How could a nanobody grip a surface that mixed aromatic rings with positive charges? The rings called for close nonpolar packing, while the nearby arginines and lysines needed water or polar partners. That was the problem posed by this site on an MmcQ/YjbR family DNA-binding protein from Sphingosinicellaceae. All structures and outcomes here were predicted by computation, and none was tested experimentally.

The target sequence was: MTTWPDIEQAGLALRGTEPSTAYGRPALKVKGKVIACTGRADDHFVLMLDVERVALLIEMEPEIFFQTPHYVGWPCVLVRYETLPPADLAPLLAEAWARRAPRGWR

The starting nanobody was: QVQLQESGGGLVQAGGSLRLSCAASGSTSGIAAMGWYRQAPGKEREFVAAIFRGGDTEYADSVKGRFTISRDNAKNTVYLQMNSLKPEDTAVYYCAVDKGGTFDNDYWGQGTQVTVSS

Backbone model:
Amino acid sequence: MTTWPDIEQAGLALRGTEPSTAYGRPALKVKGKVIACTGRADDHFVLMLDVERVALLIEMEPEIFFQTPHYVGWPCVLVRYETLPPADLAPLLAEAWARRAPRGWR
Amino acid sequence: QVQLQESGGGLVQAGGSLRLSCAASGSTSGIAAMGWYRQAPGKEREFVAAIFRGGDTEYADSVKGRFTISRDNAKNTVYLQMNSLKPEDTAVYYCAVDKGGTFDNDYWGQGTQVTVSS
Repeated sequence: MTTWPDIEQAGLALRGTEPSTAYGRPALKVKGKVIACTGRADDHFVLMLDVERVALLIEMEPEIFFQTPHYVGWPCVLVRYETLPPADLAPLLAEAWARRAPRGWR
Repeated sequence: QVQLQESGGGLVQAGGSLRLSCAASGSTSGIAAMGWYRQAPGKEREFVAAIFRGGDTEYADSVKGRFTISRDNAKNTVYLQMNSLKPEDTAVYYCAVDKGGTFDNDYWGQGTQVTVSS
């Protein structure tokens, strides 16, 4: 089962990505920009993507991706650990990273 | 542009209380979150508390149960009520705003000193 240490390990392979915190919770940042952090509950993590991409992911794969009223309208999607295929983790983190990393790195 | 003005800092005895205020001005519509951070000498700035547009709050473990963040939307002002203060709470307290909802603070105040004597 995927857990936050697995998210962190996969994200640290991305150029310039460092462990940090967001609102007191463990997070990954590239050049000070949050790409992912732990969720408000233990069953998911938060991934930073634009609102259009978030809506698409939730529509296409609601068993994996969701939001709560707390995050509606925010550029992030909640990702369930239990249902996320392990092979999908790295591409998703790379997508979040590419949106936040310095322009010359992408 | 958002400008932030902190106030309410000062010297207080351990066990005492203090209330910080942060008034936001400028382009304040659409602010996703406002919060407080603190920095003690020789230490990195650390998260204290935040209040989100929808009213939910987050607190650092070290202040849970002692500090309360609240907001007056009419005044674009956030407050930090600090009770049961300890010498370890001594720091410069900074107000910060996350305007984009990206968990990144875009704007910071200049800070207000809180000193808790034993």

I numbered each chain sequentially, without an antibody scheme. In the binder's CDR2 loop, Phe52 lay against target Tyr23, His70 and Trp74, while Asp56 and Glu58 paired with target arginines. In its CDR3, Phe103 occupied a hydrophobic patch, flanked by the polar contacts of Asp98 and Asp104. Each mutant was made from the baseline, the best binder so far, and its changes were kept only if it improved on that design.

In the mutant with Asp56 to Leu and Asp98 to Leu, the predicted interaction was greatly weakened. Both leucines found packing partners, but position 56 lost its salt bridge to target Arg40 and hydrogen bond to His70, and position 98 its hydrogen bond to target Tyr23. Nonpolar contact was apparently poor compensation.

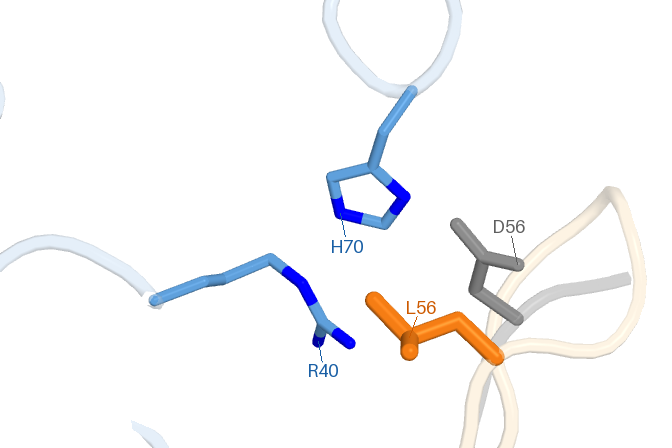
Asp56 to Leu is shown beside target Arg40 and His70, with the old side chain gray, the new one orange and target residues blue. Each close-up shows one of several predicted models, with close polar atoms joined by dashes; some don't hold up in repeat predictions, and the text doesn't count them.

The modeled complex suggested that Phe52 to Gly with Asp104 to Ser loosened binding sharply. Glycine left no ring to meet the target's aromatics, and serine gave up the salt bridge to target Arg100 and the hydrogen bond to its Val34 backbone. Either loss could have contributed.

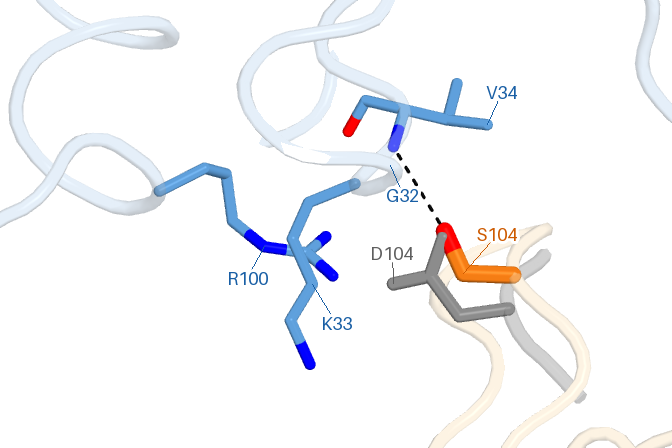
Asp104 to Ser is shown with target Lys33, Val34 and Arg100.

Versus the baseline, Gly101 to Leu with Asp104 to Thr was predicted to bind about equally well. The CDR3 leucine rested on target Trp74 and Pro75, which glycine had only grazed, while threonine lost the aspartate's polar bonds. Perhaps gain offset loss, or neither mattered much.

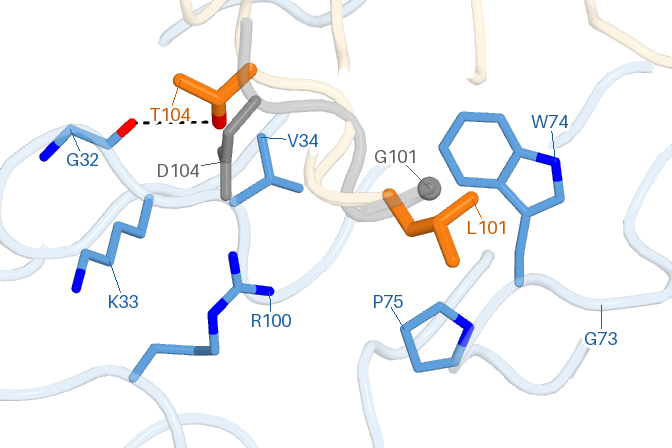
Gly101 to Leu and Asp104 to Thr appear with target Val34, Trp74, Pro75 and Arg100.

My reading of the prediction was that Asp98 to Ala with Asp104 to Phe weakened binding severely. Alanine could not hydrogen-bond to target Tyr23, and phenylalanine kept only the packing against target Lys33. CDR3 had thus lost polar anchors on both sides of its Phe103.

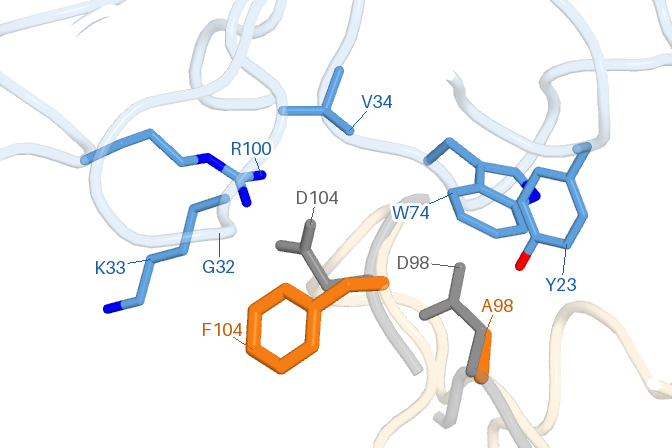
Asp98 to Ala and Asp104 to Phe appear with target Tyr23, Lys33 and Arg100.

With Phe52 to Asn and Phe103 to Val in place, predicted binding was far weaker than for the baseline. No reliable binding arrangement emerged, so the new contacts were unknown. Removing both rings plausibly took away much of the hydrophobic interface.

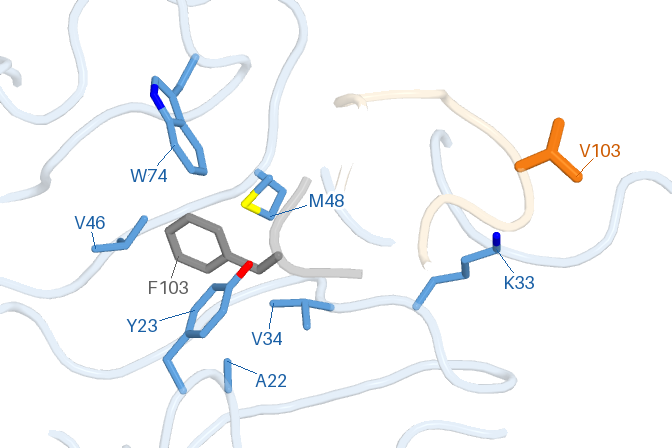
Phe103 to Val is overlaid on the earlier pose, near target Tyr23, Val34 and Trp74.

The computation for Phe103 to Val with Asp104 to Trp gave weaker binding. Valine left the hydrophobic patch, the binder shifted, and the new tryptophan settled against target Ala22, Tyr23, Val34, Met48 and Trp74. It may have partly stood in for the missing ring.

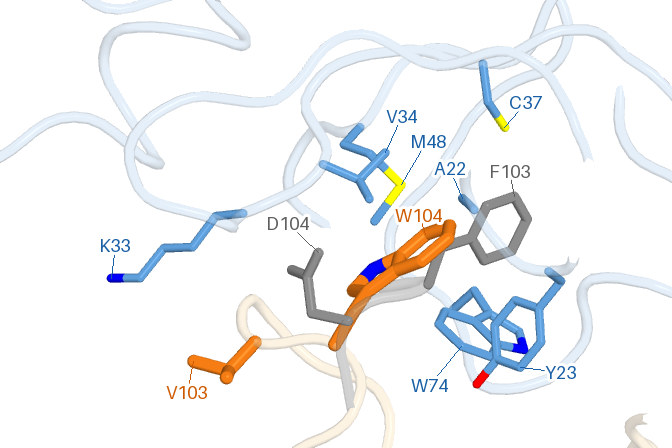
Phe103 to Val and Asp104 to Trp appear near target Tyr23, Val34 and Trp74, with the old binder overlaid on the new pose.

In the mutant with Thr102 to Ile and Asp104 to Thr, the modeled interaction was much weakened. Position 102 moved from target Arg100 to Tyr71 and Trp74, and Thr104 made no lasting contact. Binder Phe52 lost target Trp74, and binder Phe103 lost target Val46 and Tyr71, suggesting that isoleucine competed with the existing rings.

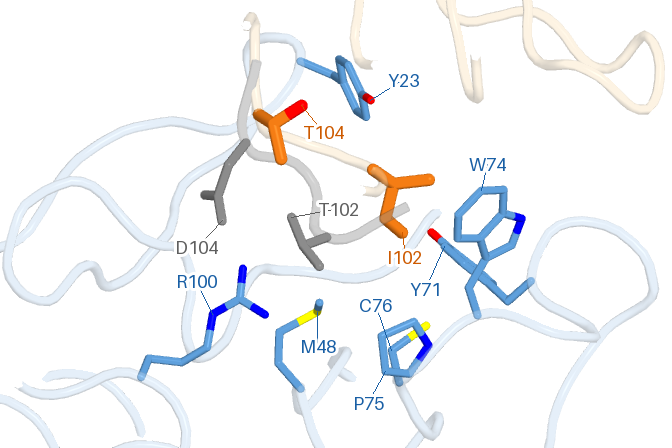
Thr102 to Ile and Asp104 to Thr are shown with target Tyr71, Trp74 and Arg100.

Modeling suggested that Gly101 to Phe with Asp104 to Thr left binding essentially unchanged. Like leucine before it, phenylalanine reached target Trp74 and Pro75. Threonine this time kept the bond to the target's Val34 backbone, though without the salt bridge. Again, added packing brought no net benefit.

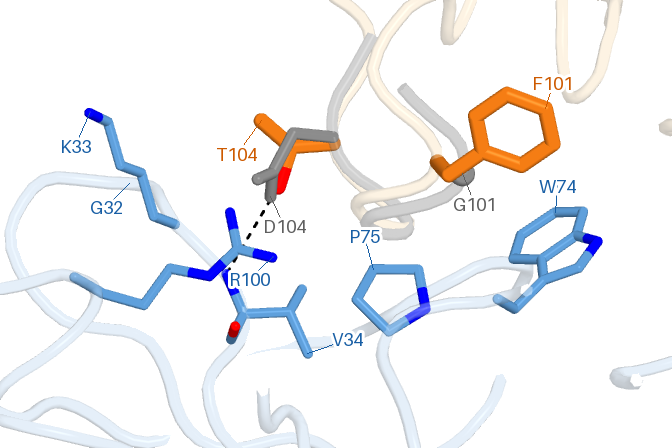
Gly101 to Phe and Asp104 to Thr appear with target Val34, Trp74 and Pro75.

Versus the baseline, Asp98 to Asn with Gly101 to Arg was predicted to bind better. Asparagine preserved the hydrogen bond to target Tyr23 and added contact with its Trp74, while arginine merely brushed target Pro75. Binder Phe103 meanwhile lost target Ala22 and Tyr23, so the contacts did not clearly explain the gain. This mutant became the baseline.

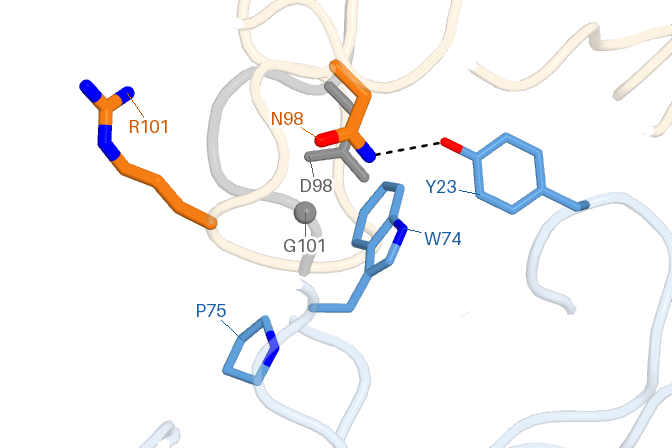
Asp98 to Asn and Gly101 to Arg are shown with target Tyr23, Trp74 and Pro75.

From the model, I expected Phe52 to Val with Phe103 to Leu to weaken binding greatly. Valine held target His70 but lost Tyr23 and Trp74, and leucine no longer reached target Cys37, Val46, Tyr71 or Cys76. Hydrophobicity alone seemed insufficient without the reach and flat faces of the rings.

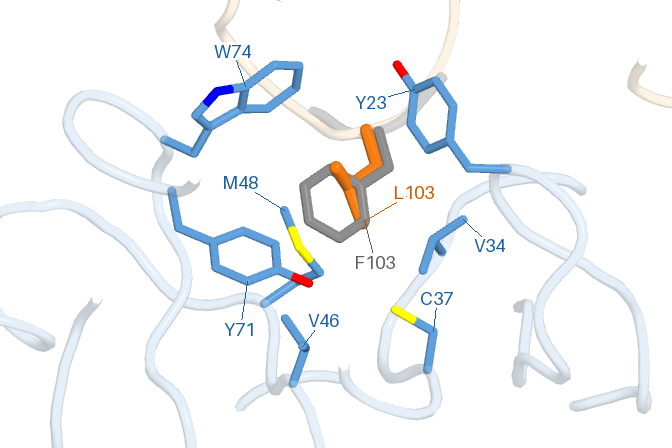
Phe103 to Leu is shown among target Tyr23, Val34, Met48, Tyr71 and Trp74.

With Thr57 to Arg and Arg101 to Ala in place, computed binding was about the same as for the baseline. Both positions, one in CDR2 and one in CDR3, stayed at the fringe of the interface, which probably explained the tolerance. A salt bridge appeared between binder Asp104 and target Lys29 without evident benefit.

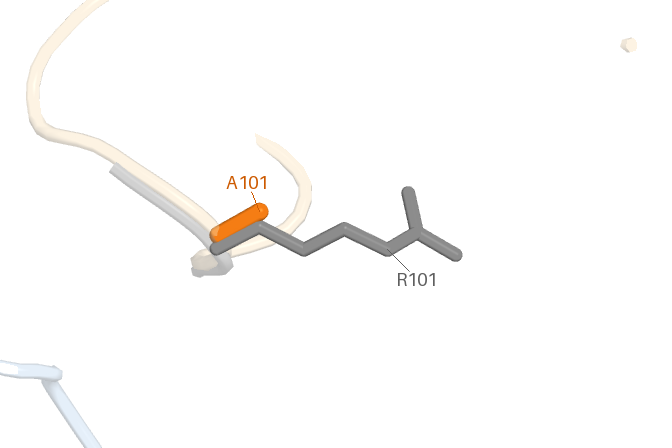
Arg101 to Ala is shown with no target residue close enough to draw.

For Phe52 to Tyr with Glu58 to Gly, the computation gave far weaker binding. The binder could not be placed reliably. Glycine removed the carboxylate that had bridged target Arg25 and Arg40, a likely cost, although the added hydroxyl at 52 might also have interfered.

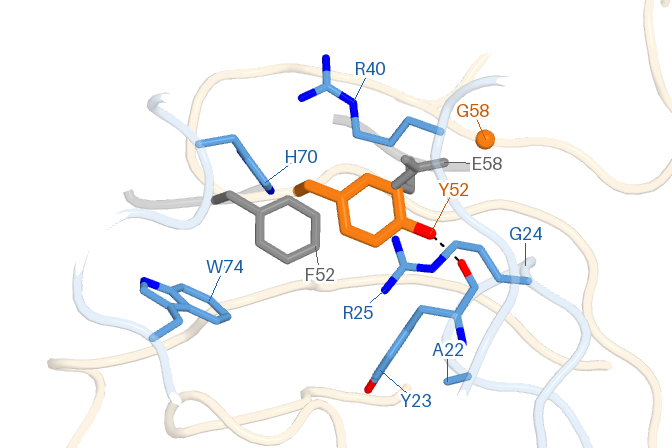
Phe52 to Tyr and Glu58 to Gly appear with target Tyr23, Arg25, Arg40 and His70.

In the mutant with Ala50 to Glu and Arg101 to Met, the predicted interaction was severely weakened. No dependable pose was found. Since position 101 had tolerated varied side chains, I suspected the glutamate, which put bulk and charge where a small CDR2 methyl group had met target Tyr23.

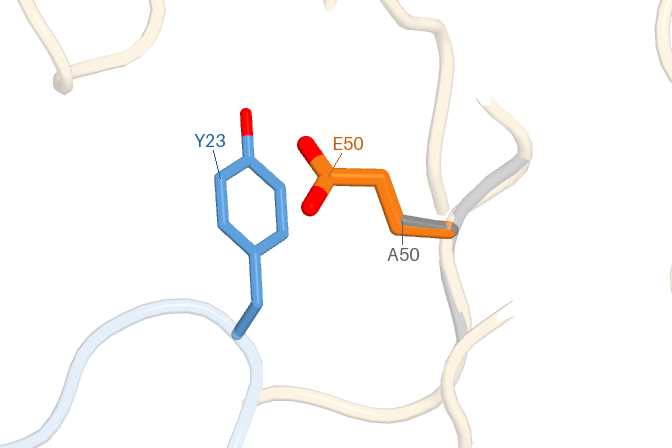
Ala50 to Glu is overlaid on the earlier pose beside target Tyr23.

The model suggested that Asn98 to Lys with Arg101 to Tyr loosened binding drastically. The geometry was again uncertain. A long, positive lysine may have fitted badly where asparagine had bonded to target Tyr23, but its effect was not separated from that of the new tyrosine.

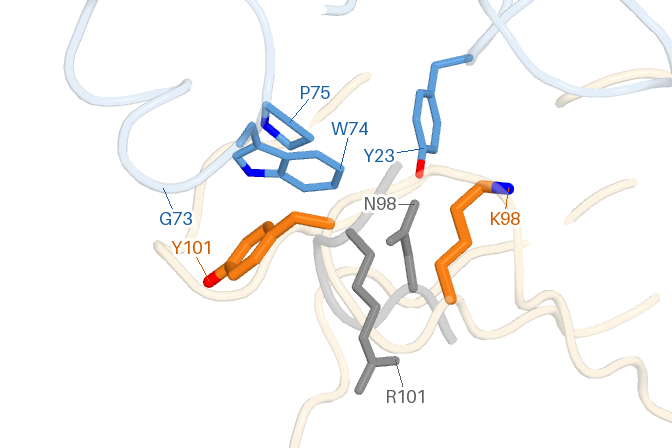
Asn98 to Lys and Arg101 to Tyr appear with target Tyr23, Trp74 and Pro75.

Versus the baseline, Thr102 to Gly with Asp104 to Thr bound better in the prediction. Position 104 switched its hydrogen bond from the backbone of target Val34 to that of Gly32. Binder Arg101 gained a backbone hydrogen bond to target Arg100, binder Ala33 met target Trp74, and binder Phe103 regained target Tyr23. Glycine may have let the loop settle differently, since Thr104 had brought no gain in earlier pairings. Both changes entered the baseline.

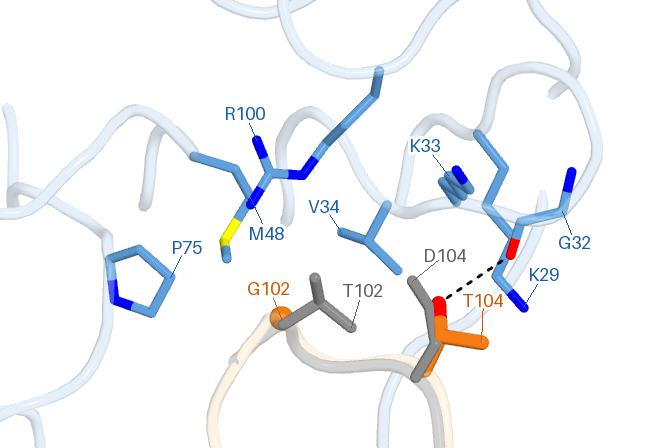
Thr102 to Gly and Asp104 to Thr are shown with target Gly32, Val34 and Arg100.

My expectation from the model was that Phe103 to Tyr with Asn105 to Pro weakened binding. Tyrosine added a hydrogen bond to target His70 but lost its Val46, and binder Thr104 let go of target Gly32. Proline, like asparagine, only skimmed target Tyr23. The new bond perhaps failed to repay those losses.

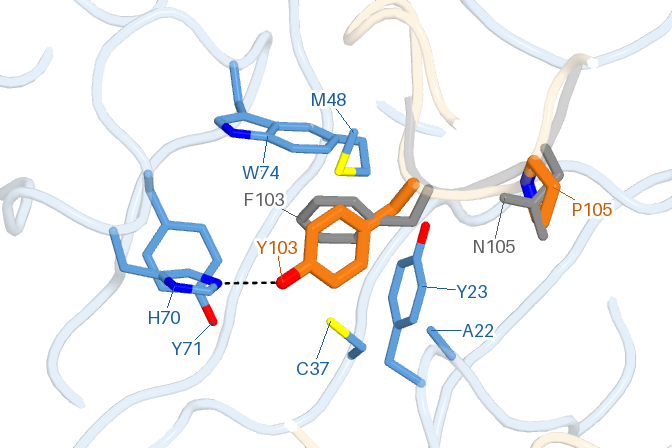
Phe103 to Tyr and Asn105 to Pro appear with target Tyr23, His70 and Trp74.

With Asn98 to Asp, Phe103 to Tyr and Asn105 to Pro in place, predicted binding was stronger than for the baseline. Aspartate hydrogen-bonded to both target Tyr23 and Trp74, where asparagine had bonded only to the former. Binder Tyr103 again bonded to target His70, and binder Pro105 now rested against target Tyr23, though the bond from Thr104 was again lost. Only position 98 differed from the preceding mutant, so aspartate made the difference in this setting, probably by accepting bonds from both rings. All three changes were kept.

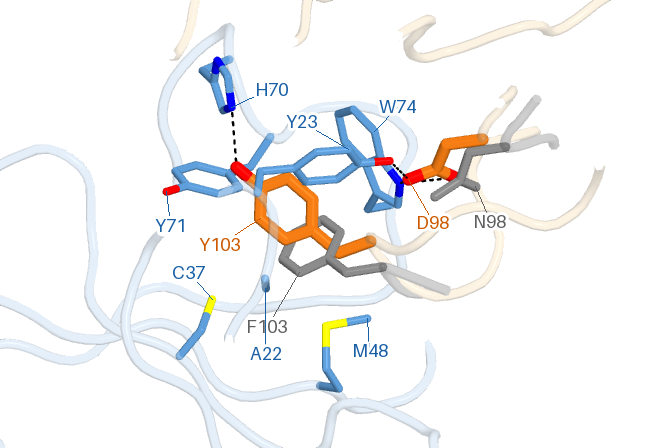
Asn98 to Asp and Phe103 to Tyr are shown with target Tyr23, His70 and Trp74.

That mutant was the best overall, with a confidently modeled interface and far better predicted binding than the start. Position 98 had returned to aspartate, leaving Gly101 to Arg, Thr102 to Gly, Phe103 to Tyr, Asp104 to Thr and Asn105 to Pro, all in CDR3.

Its sequence was: QVQLQESGGGLVQAGGSLRLSCAASGSTSGIAAMGWYRQAPGKEREFVAAIFRGGDTEYADSVKGRFTISRDNAKNTVYLQMNSLKPEDTAVYYCAVDKGRGYTPDYWGQGTQVTVSS

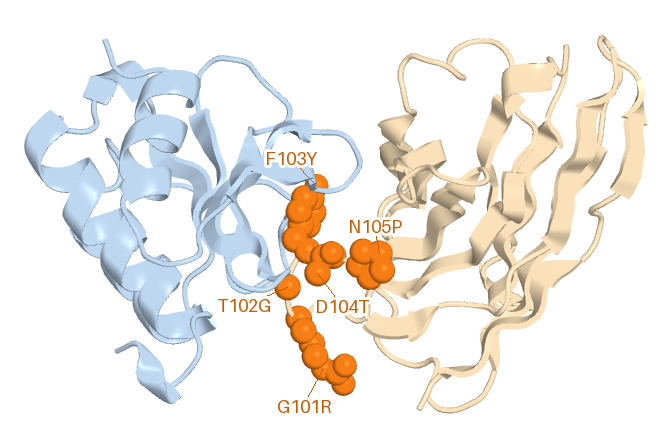
The final complex is shown with the target pale blue, the binder pale orange and side chains that differ from the start as orange spheres.

So what did this target want? The predictions favored aromatic rings at binder positions 52 and 103, set against the surface around target Tyr23 and Trp74, and acids at 56 and 58 facing the target's arginines. They favored a short hydrogen-bonding side chain at 98, specifically aspartate alongside binder Tyr103 and Pro105, a small residue at 50, and glycine at 102 paired with threonine at 104. Position 101 appeared permissive. Because changes came in combinations, individual blame remained uncertain, but the predictions argued against shrinking the rings, stripping the polar groups from 56, 58 or 98, or putting bulkier side chains at 50 or 102.